# Reading the interface between a nanobody and a Y1_Tnp transposase

Our target is a bacterial Y1_Tnp domain-containing transposase: MPRQPRLDIPNILHHVIVRGIERRDIFDDNHDRARFVSRLSELLTQSGTRCFAWALMSNHFHLLLMPTTVPLAQTMRRLLTGHAVYFNRRHKRTGHLFQNR

Our starting binder is this nanobody, numbered sequentially along the chain: EVQLLESGGGEVQPGGSLRLSCAASGFTFSSAVMSWYRQAPGKQREWVSYIISPDNIHYAESVKGRFTISRDNAKNTLYLQMSSLRAEDTAVYYCAKLNRSGMAEDGSQANYVWGQGTLVTVKP

In silico complex, binder last:
């Protein structure tokens, strides 16, 4: 069968799952979660990205996101980098926080 | 193999109603994020509605208040109840299952399984 052509679909919903390296915690307490949500809200507003659902577990999170014009990868890179720097500083860690994708 | 088969399309007068069905198989239907998309001739495919859970349902602005998405987990069937139909609603309607494959690199990657579509024609 011929392969279906790829479609350029604006406003497509993405299920983003990000885990801590070696299944380590990425949130130790509700302060970490609140800081993450605050930063997430700011970045989503800046990029025009809509969030339809989120769930924050201790060692991973899920987001359902619908980007507009700013590439989702750019928004996610800023979110993950900022959280890793914050988390490592607060919890006196070094090295990568998130599993390489 | 994941399979999605839409039905219920047809011709309707403006202001009329149709109910679309999507029979699903090959996956755990009750836990899946399901959606409807549509594609009018010469236009890009666009989202219509998502159902994430019974309390987490979203609609495109153009269809809010006129369309209702629902699911019957016992029958593995997704529905789209359409009312107050307008000529602008003429399109092929697609059932879609969201895969848990992570981010799409360019926003156009098929991280969905698509049905073959069912045509809805609203007469001018």
């Amino acid at each position: 069968m011929p392969r279906q052509p790829r479609l350029d679909i604006p406003n497509i919903l993405h299920h983003v799952i990000v885990r801590g390296i070696e299944r380590r915690d990425i949130f130790d307490d509700n302060h970490d979660r609140a800081r993450f949500v605050s930063r997430l809200s700011e970045l989503l507003t800046q990029s025009g990205t809509r969030c339809f659902a989120w769930a924050l577990m201790s060692n991973h999170f899920h987001l359902l996101l619908m980007p507009t014009t700013v590439p989702l990868a750019q928004t996610m890179r800023r979110l993950l980098t900022g959280h890793a720097v914050y988390f490592n500083r607060r919890h006196k860690r070094t090295g990568h926080l998130f599993q390489n994708r | 193999e994941v399979q999605l088969l839409e039905s219920g399309g047809g011709e309707v007068q403006p202001g009329g109603s149709l109910r679309l069905s999507c029979a699903a198989s090959g996956f755990t239907f009750s836990s899946a994020v399901m959606s409807w998309y549509r594609q009018a001739p010469g236009k890009q495919r666009e989202w219509v509605s998502y159902i994430i859970s019974p309390d987490n349902i979203h609609y495109a602005e153009s269809v809010k208040g006129r369309f209702t998405i629902s699911r019957d987990n016992a029958k593995n069937t997704l529905y789209l109840q359409m009312s107050s139909l307008r000529a602008e609603d003429t399109a092929v309607y697609y059932c879609a299952k969201l895969n848990r494959s992570g981010m799409a690199e360019d926003g156009s990657q098929a991280n969905y399984v698509w049905g073959q579509g069912t045509l809805v024609t609203v007469k001018p």

Every structure and outcome here comes from computation, and none has been measured in an experiment.

## The target's strands and the binder's loops

We begin with two edits to the binder, isoleucine 52 to glutamine and glycine 102 to glutamate. This design is a poorer predicted binder than the start, which remains our template, the best design so far. In the template, Ile52 rests against the target's Phe52 and Leu64, while Gly102 only grazes target His15. The edited binder cannot be placed reliably. A polar amide probably suits that greasy patch less well, though we cannot separate the two edits.

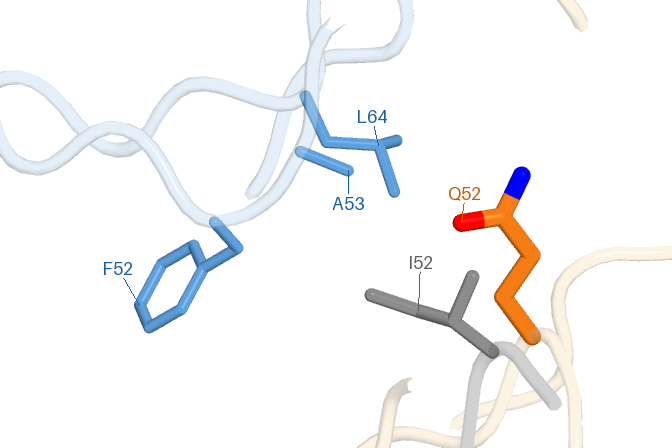
Isoleucine 52 to glutamine, with the old side chain in gray, the new one in orange, and the target's Phe52, Ala53 and Leu64 in blue. In every panel, a dashed line is a polar contact in that particular model; only those that persist from model to model count as bonds in the text.

Next, in CDR3, we take leucine 98 to threonine and arginine 100 to phenylalanine. The pair is predicted to diminish binding sharply. Both original residues lie against the target's His15, and Leu98 also covers target Leu13. The calculation finds no dependable arrangement afterwards, perhaps partly because the shorter, more polar threonine cannot supply that cover.

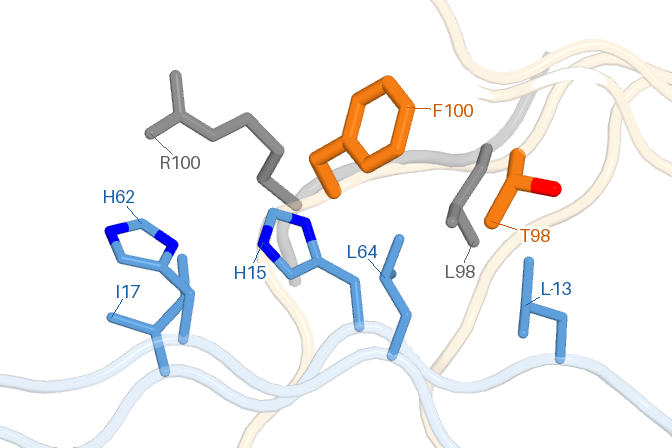
Leucine 98 to threonine and arginine 100 to phenylalanine, near target Leu13, His15 and Ile17.

What about valine 33 to alanine with serine 108 to glycine? The calculation strongly disfavors it. The binder's Val33 only brushes the target's Leu13 and Leu64, and its Ser108 has no steady partner. Such light contacts do not explain so large a loss, and we have no trustworthy new complex to inspect.

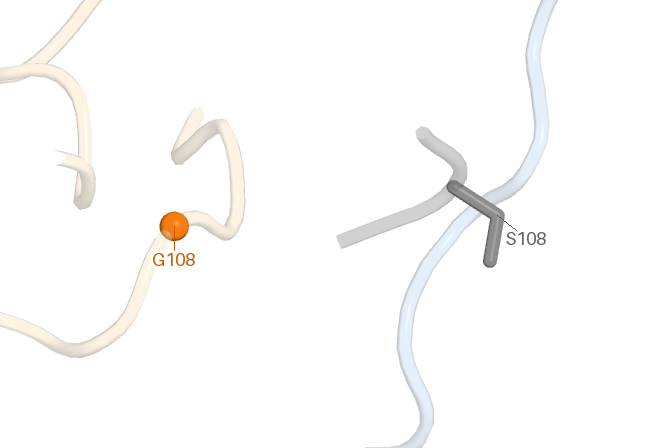
Serine 108 to glycine, with the old binder laid onto the new pose and no target residue close enough to draw.

Now try glycine 102 to aspartate and asparagine 111 to serine. Predicted binding is essentially unchanged, so we keep the template. Where glycine skimmed the target's His15, aspartate forms a salt bridge with its Arg19. Binder position 111 has no lasting contact either way, and the binder's Tyr37 loses target Ile9. A new salt bridge, then, need not bring a net gain.

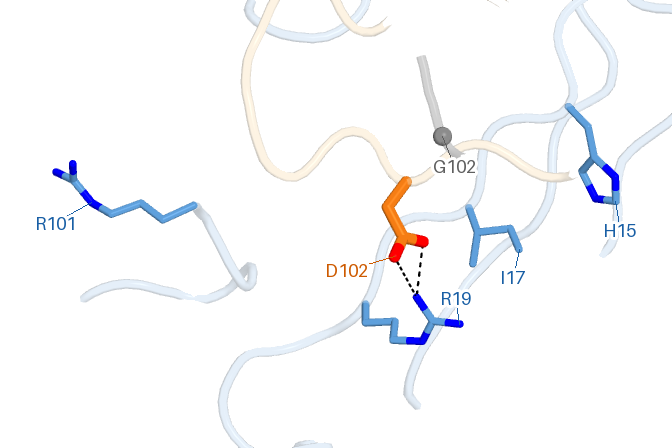
Glycine 102 to aspartate, with target His15, Ile17, Arg19 and Arg101.

Staying in this loop, we take glycine 102 to arginine and methionine 103 to glutamate. This design is a better predicted binder, and both edits enter the template. Arg102 holds no steady contact. Met103 grazed the target's Arg101, whereas Glu103 lightly meets the target's Ile17, Gln99 and Asn100. Elsewhere, binder Trp47 lets go of target Phe52. These contacts do not account for the gain; the loop may simply settle differently.

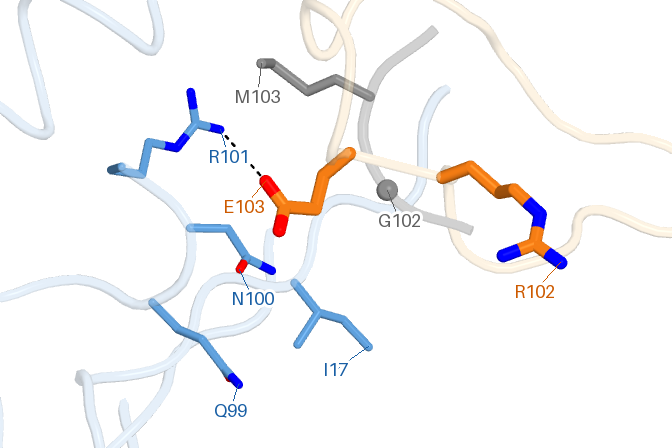
Glycine 102 to arginine and methionine 103 to glutamate, with the old binder overlaid on the new pose, near target Ile17, Gln99, Asn100 and Arg101.

## CDR3 and its neighbors

On this template we make asparagine 99 to tryptophan and tyrosine 112 to methionine. The result is a far poorer predicted binder. Asn99 had only marginal contact with the target's His15, but Tyr112 made a hydrogen bond to the backbone of target Leu13. Methionine has no hydroxyl to offer, and tryptophan may crowd the loop. Both are inferences, since no convincing complex emerges.

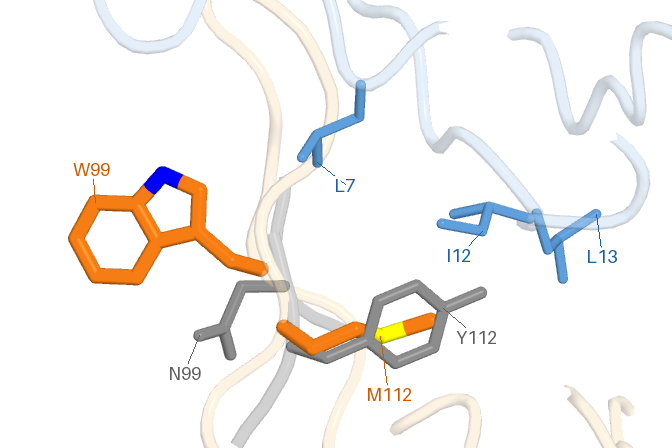
Asparagine 99 to tryptophan and tyrosine 112 to methionine, with target Leu7, Ile12 and Leu13.

Asparagine 99 to tyrosine, together with arginine 100 to tyrosine, is heavily disfavored by the calculation. In the template, Asn99 skims the target's His15, while Arg100 lies along target Ile17, close to the positive charge of target Arg19. You might expect removing that repulsion to help, yet the binder's placement becomes uncertain. Two adjacent rings may fit poorly here.

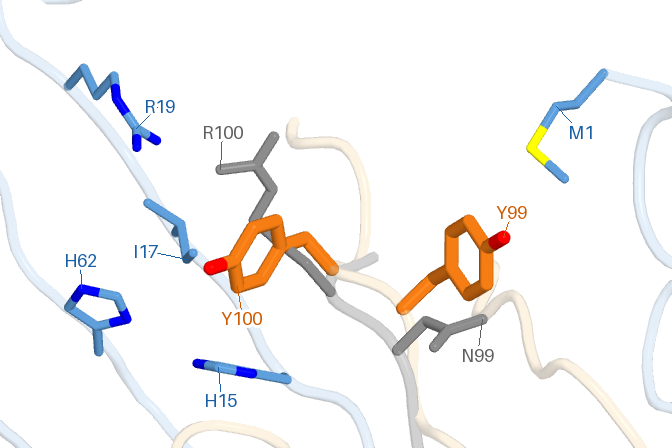
Asparagine 99 to tyrosine and arginine 100 to tyrosine, beside target His15, Ile17 and Arg19.

Further along come aspartate 106 to asparagine and serine 108 to arginine. Together they are predicted to diminish binding. Asn106 grazes the target's Ala73 just as aspartate did, but Arg108 gives up serine's light contact with target His14 and Leu72. Binder Trp47 regains target Phe52, while binder Tyr37 loses target Ile12. A long, charged side chain may be ill suited beside the nonpolar Leu72.

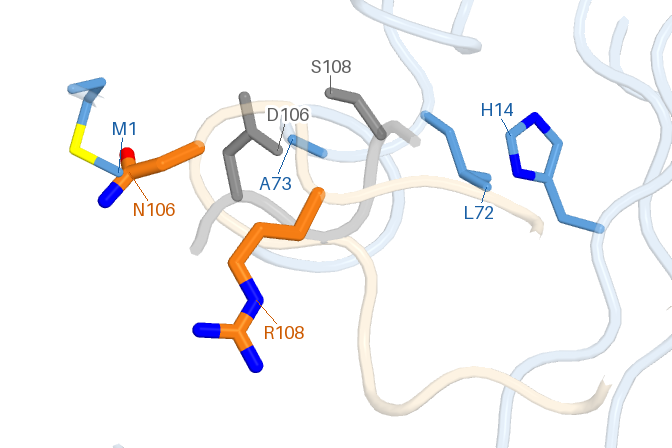
Aspartate 106 to asparagine and serine 108 to arginine, near target His14, Leu72 and Ala73.

## Around the target's Ile12, Leu13 and His14

Consider valine 33 to tyrosine with tyrosine 50 to arginine. This makes a much poorer predicted binder. The template's Tyr50 does two jobs: its ring lies against the target's Leu13 and Met66, and its hydroxyl bonds to the Leu13 backbone. Arginine would bring charge into that nonpolar spot, and a ring at position 33 may overfill the space where valine brushes target Leu13 and Leu64. The new complex is too uncertain to check either idea.

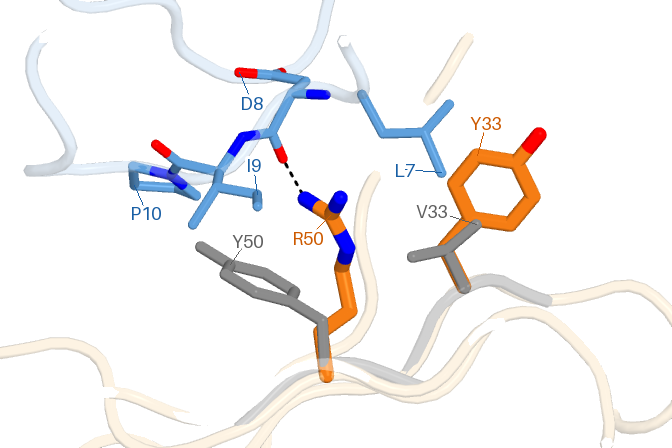
Valine 33 to tyrosine and tyrosine 50 to arginine, with the old binder overlaid on the new pose, near target Leu7, Asp8, Ile9 and Pro10.

We turn to aspartate 106 to leucine and alanine 110 to isoleucine, a pair predicted to diminish binding greatly. Leu106 loses aspartate's faint contact with target Ala73. Ile110 still sits against the target's Ile12 and His14, but the hydrogen bond from alanine's backbone to His14 is gone. Possibly the branched side chain holds the main chain too far away, though the other edit may contribute.

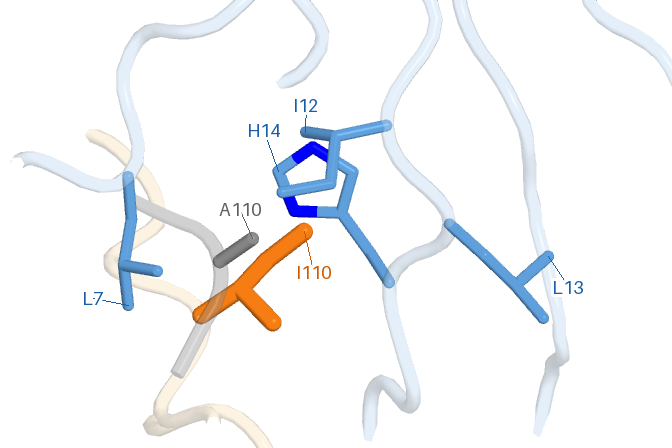
Alanine 110 to isoleucine, among target Leu7, Ile12, Leu13 and His14.

With tyrosine 50 to methionine and aspartate 106 to lysine, the design is strongly disfavored by the calculation. No well-defined complex results. Methionine is greasy enough for the target's Leu13 and Met66, but it cannot replace tyrosine's hydrogen bond to the Leu13 backbone. Lysine, meanwhile, reverses a charge near target Ala73. Either change could matter.

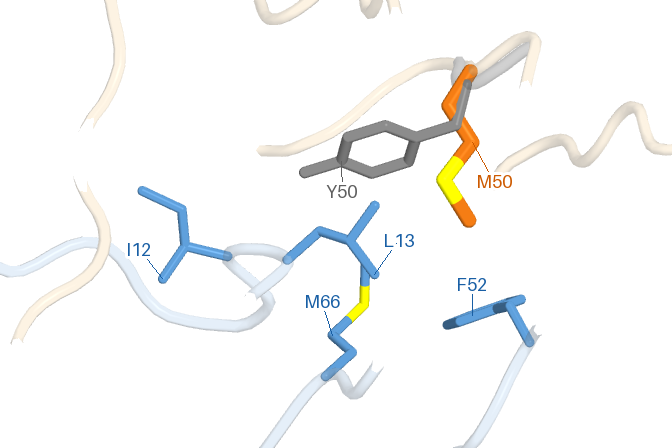
Tyrosine 50 to methionine, with target Ile12, Leu13, Phe52 and Met66.

Alanine 110 to glutamine plus tyrosine 112 to valine gives a poorer predicted binder. Gln110 surrenders alanine's hold on the target's Ile12 and His14, hydrogen bond included. Val112 just reaches target Ile12 and Leu13, without tyrosine's bond to the backbone. The binder's Trp47 and Trp114 pick up target Phe52 and Ile12 respectively, which may soften the loss.

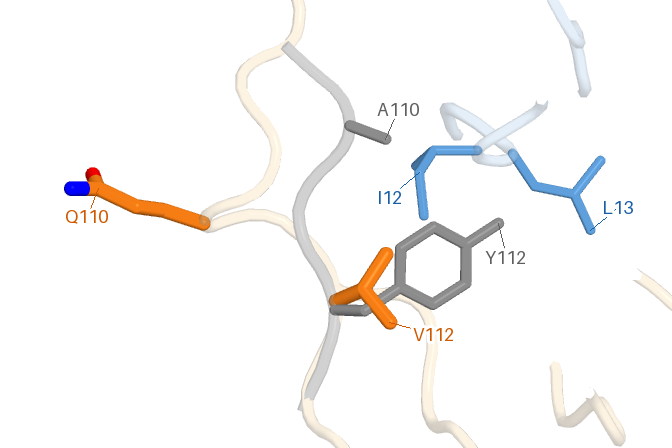
Alanine 110 to glutamine and tyrosine 112 to valine, with the old binder laid onto the new pose, beside target Ile12 and Leu13.

Suppose we make tyrosine 50 to tryptophan and alanine 110 to tyrosine. The calculation disfavors this by a wide margin. Both original residues combine close packing with a hydrogen bond, Tyr50 at the target's Leu13 and Ala110 at the target's His14. Larger rings could disturb both fits, although the binder's position is now too doubtful to tell.

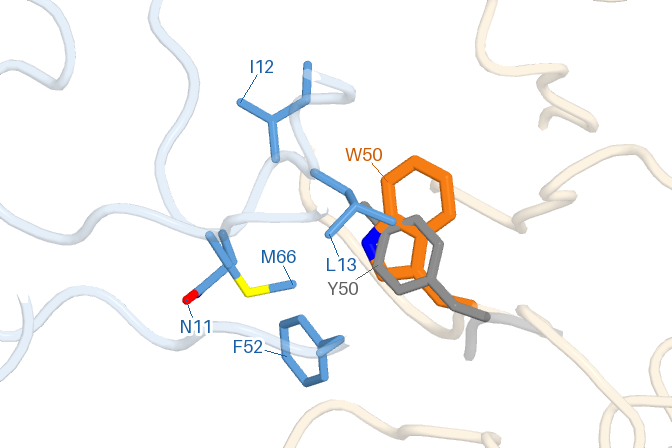
Tyrosine 50 to tryptophan, near target Asn11, Ile12, Leu13, Phe52 and Met66.

Then we have tyrosine 50 to leucine with histidine 58 to leucine. These edits are predicted to diminish binding severely. They remove the Tyr50 ring from the target's Leu13 and Met66, along with its hydrogen bond, and the His58 ring from target Phe52. We get no reliable structure, but the result suggests that hydrophobicity alone is insufficient on this face.

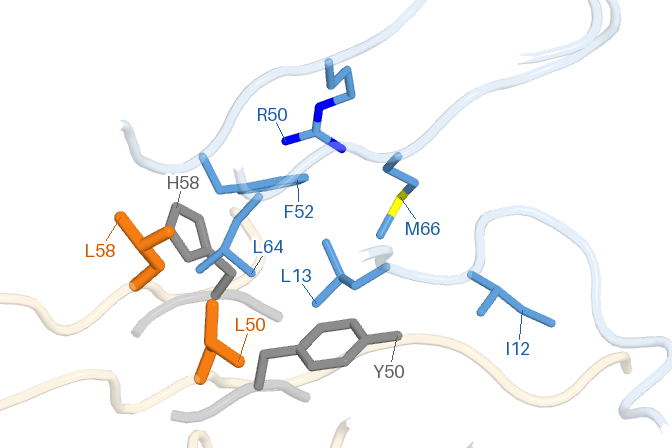
Tyrosine 50 to leucine and histidine 58 to leucine, with target Leu13, Phe52, Leu64 and Met66.

## The target's helix and nearby strands

Take asparagine 99 to tyrosine and glutamate 103 to phenylalanine. The design is a far poorer predicted binder. Tyr99 skims the target's His15, as asparagine did. Phe103 trades glutamate's light contacts for packing against the target's Leu72, Ala73 and Met76, which looks attractive. However, the backbone of binder Ala110 loses its hydrogen bond to target His14, so reaching that patch may pull the loop out of place.

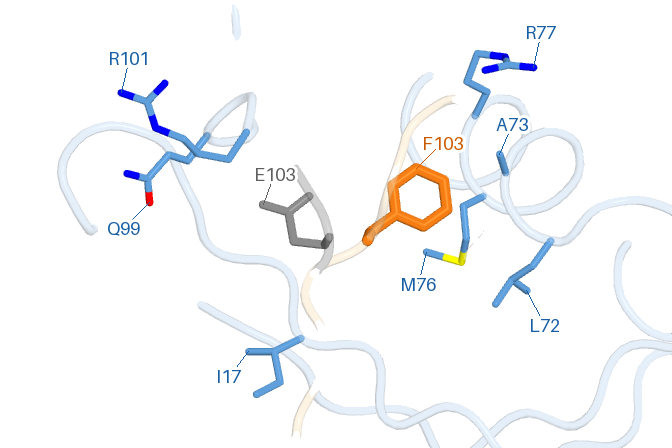
Glutamate 103 to phenylalanine, near target Ile17, Leu72, Ala73 and Met76.

Next come valine 33 to isoleucine and serine 108 to valine. They are predicted to boost binding, and both join the template. Ile33, one carbon larger, turns a glancing contact with the target's Leu64 into real packing. Val108 settles against target Leu72 and Ala73, where serine only brushed target His14 and Leu72. Binder Trp47 also recovers target Phe52. Each edit seems to fill a small nonpolar gap, though we cannot divide the credit.

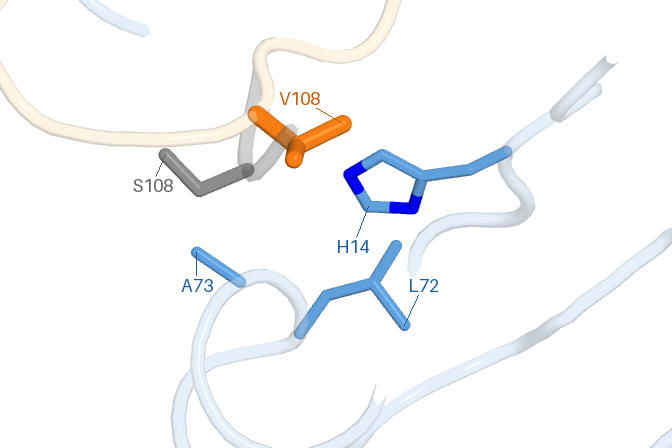
Serine 108 to valine, beside target His14, Leu72 and Ala73.

How about tyrosine 50 to valine with asparagine 99 to valine? This design is disfavored by the calculation. The binder shifts on the target, and Val50 meets the target's Leu13 and Phe52, giving up target Met66 and the hydrogen bond to the Leu13 backbone. Val99 loses a faint contact with target His15. Tyrosine's reach and hydroxyl plausibly help set the binder's position.

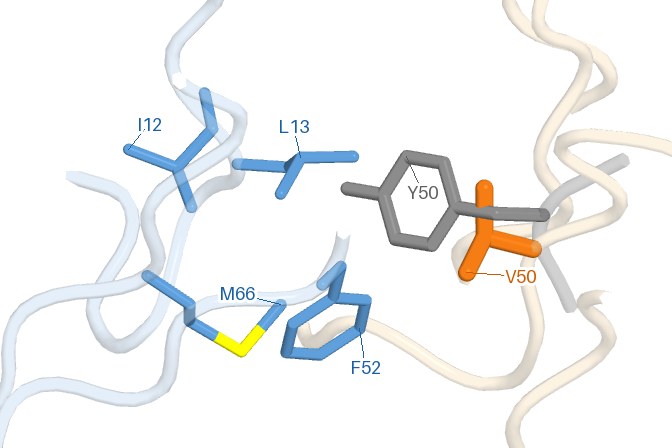
Tyrosine 50 to valine, with target Ile12, Leu13, Phe52 and Met66.

Aspartate 106 to serine, paired with glycine 107 to leucine, yields a much poorer predicted binder. In the current template, Asp106 forms a salt bridge with the target's Arg6, whereas serine finds no steady partner. Leu107 leans on target Met76, where glycine grazed target Ala73. That packing apparently cannot repay the loss of the charge pair, of glycine's backbone freedom, or of both.

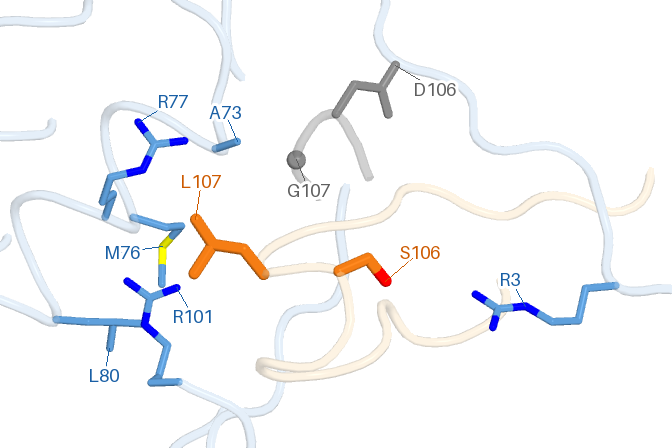
Aspartate 106 to serine and glycine 107 to leucine, with the old binder overlaid on the new pose, near target Ala73, Met76 and Arg77.

## The whole interface

The best design overall carries valine 33 to isoleucine, glycine 102 to arginine, methionine 103 to glutamate and serine 108 to valine. It is a far better predicted binder than the start, and its interface is modelled with moderate confidence.

Here is its sequence: EVQLLESGGGEVQPGGSLRLSCAASGFTFSSAIMSWYRQAPGKQREWVSYIISPDNIHYAESVKGRFTISRDNAKNTLYLQMSSLRAEDTAVYYCAKLNRSREAEDGVQANYVWGQGTLVTVKP

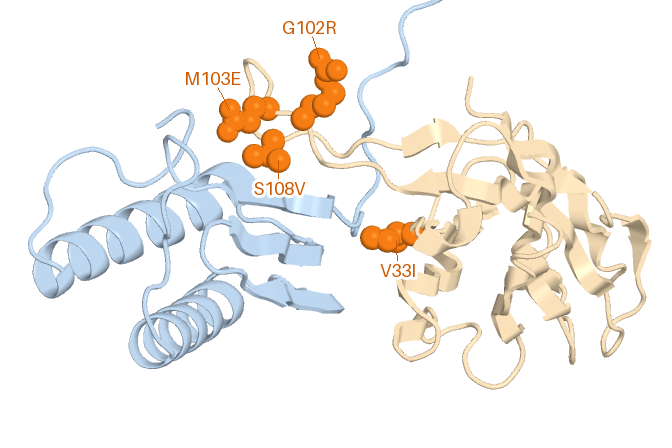
The final complex, with the target in pale blue, the binder in pale orange and the side chains that differ from the start as orange spheres.

So what does this target want? Over its Leu13, Phe52, Leu64 and Met66, the predictions favor fitted aliphatic and aromatic side chains: the binder's Ile33, Trp47, Tyr50, Ile52, His58 and Leu98. They also favor hydrogen bonds to the target's backbone, from binder Tyr50 and Tyr112 to Leu13, Gln44 to Asp8, Asn56 to Phe52, and Ser101 to His15. The framework's Arg45 and Trp114 cover target Ile9.

Within CDR3, the predictions favor a small alanine at 110 against target Ile12 and His14, a compact hydrophobic residue at 108 against the helix, and aspartate at 106 facing target Arg6, with glycine beside it. Arginine at 102 and glutamate at 103 are favored as a pair, for reasons the contacts leave open.

Because the edits come in pairs, any warning about a single position is tentative. Still, the predictions argue against replacing the binder's Tyr50 or Tyr112, putting polar residues at 52 or 98, adding rings at 99, 100 or 103, or enlarging Ala110. Extra packing is favored here when it comes in small steps and leaves the existing hydrogen bonds and salt bridge intact.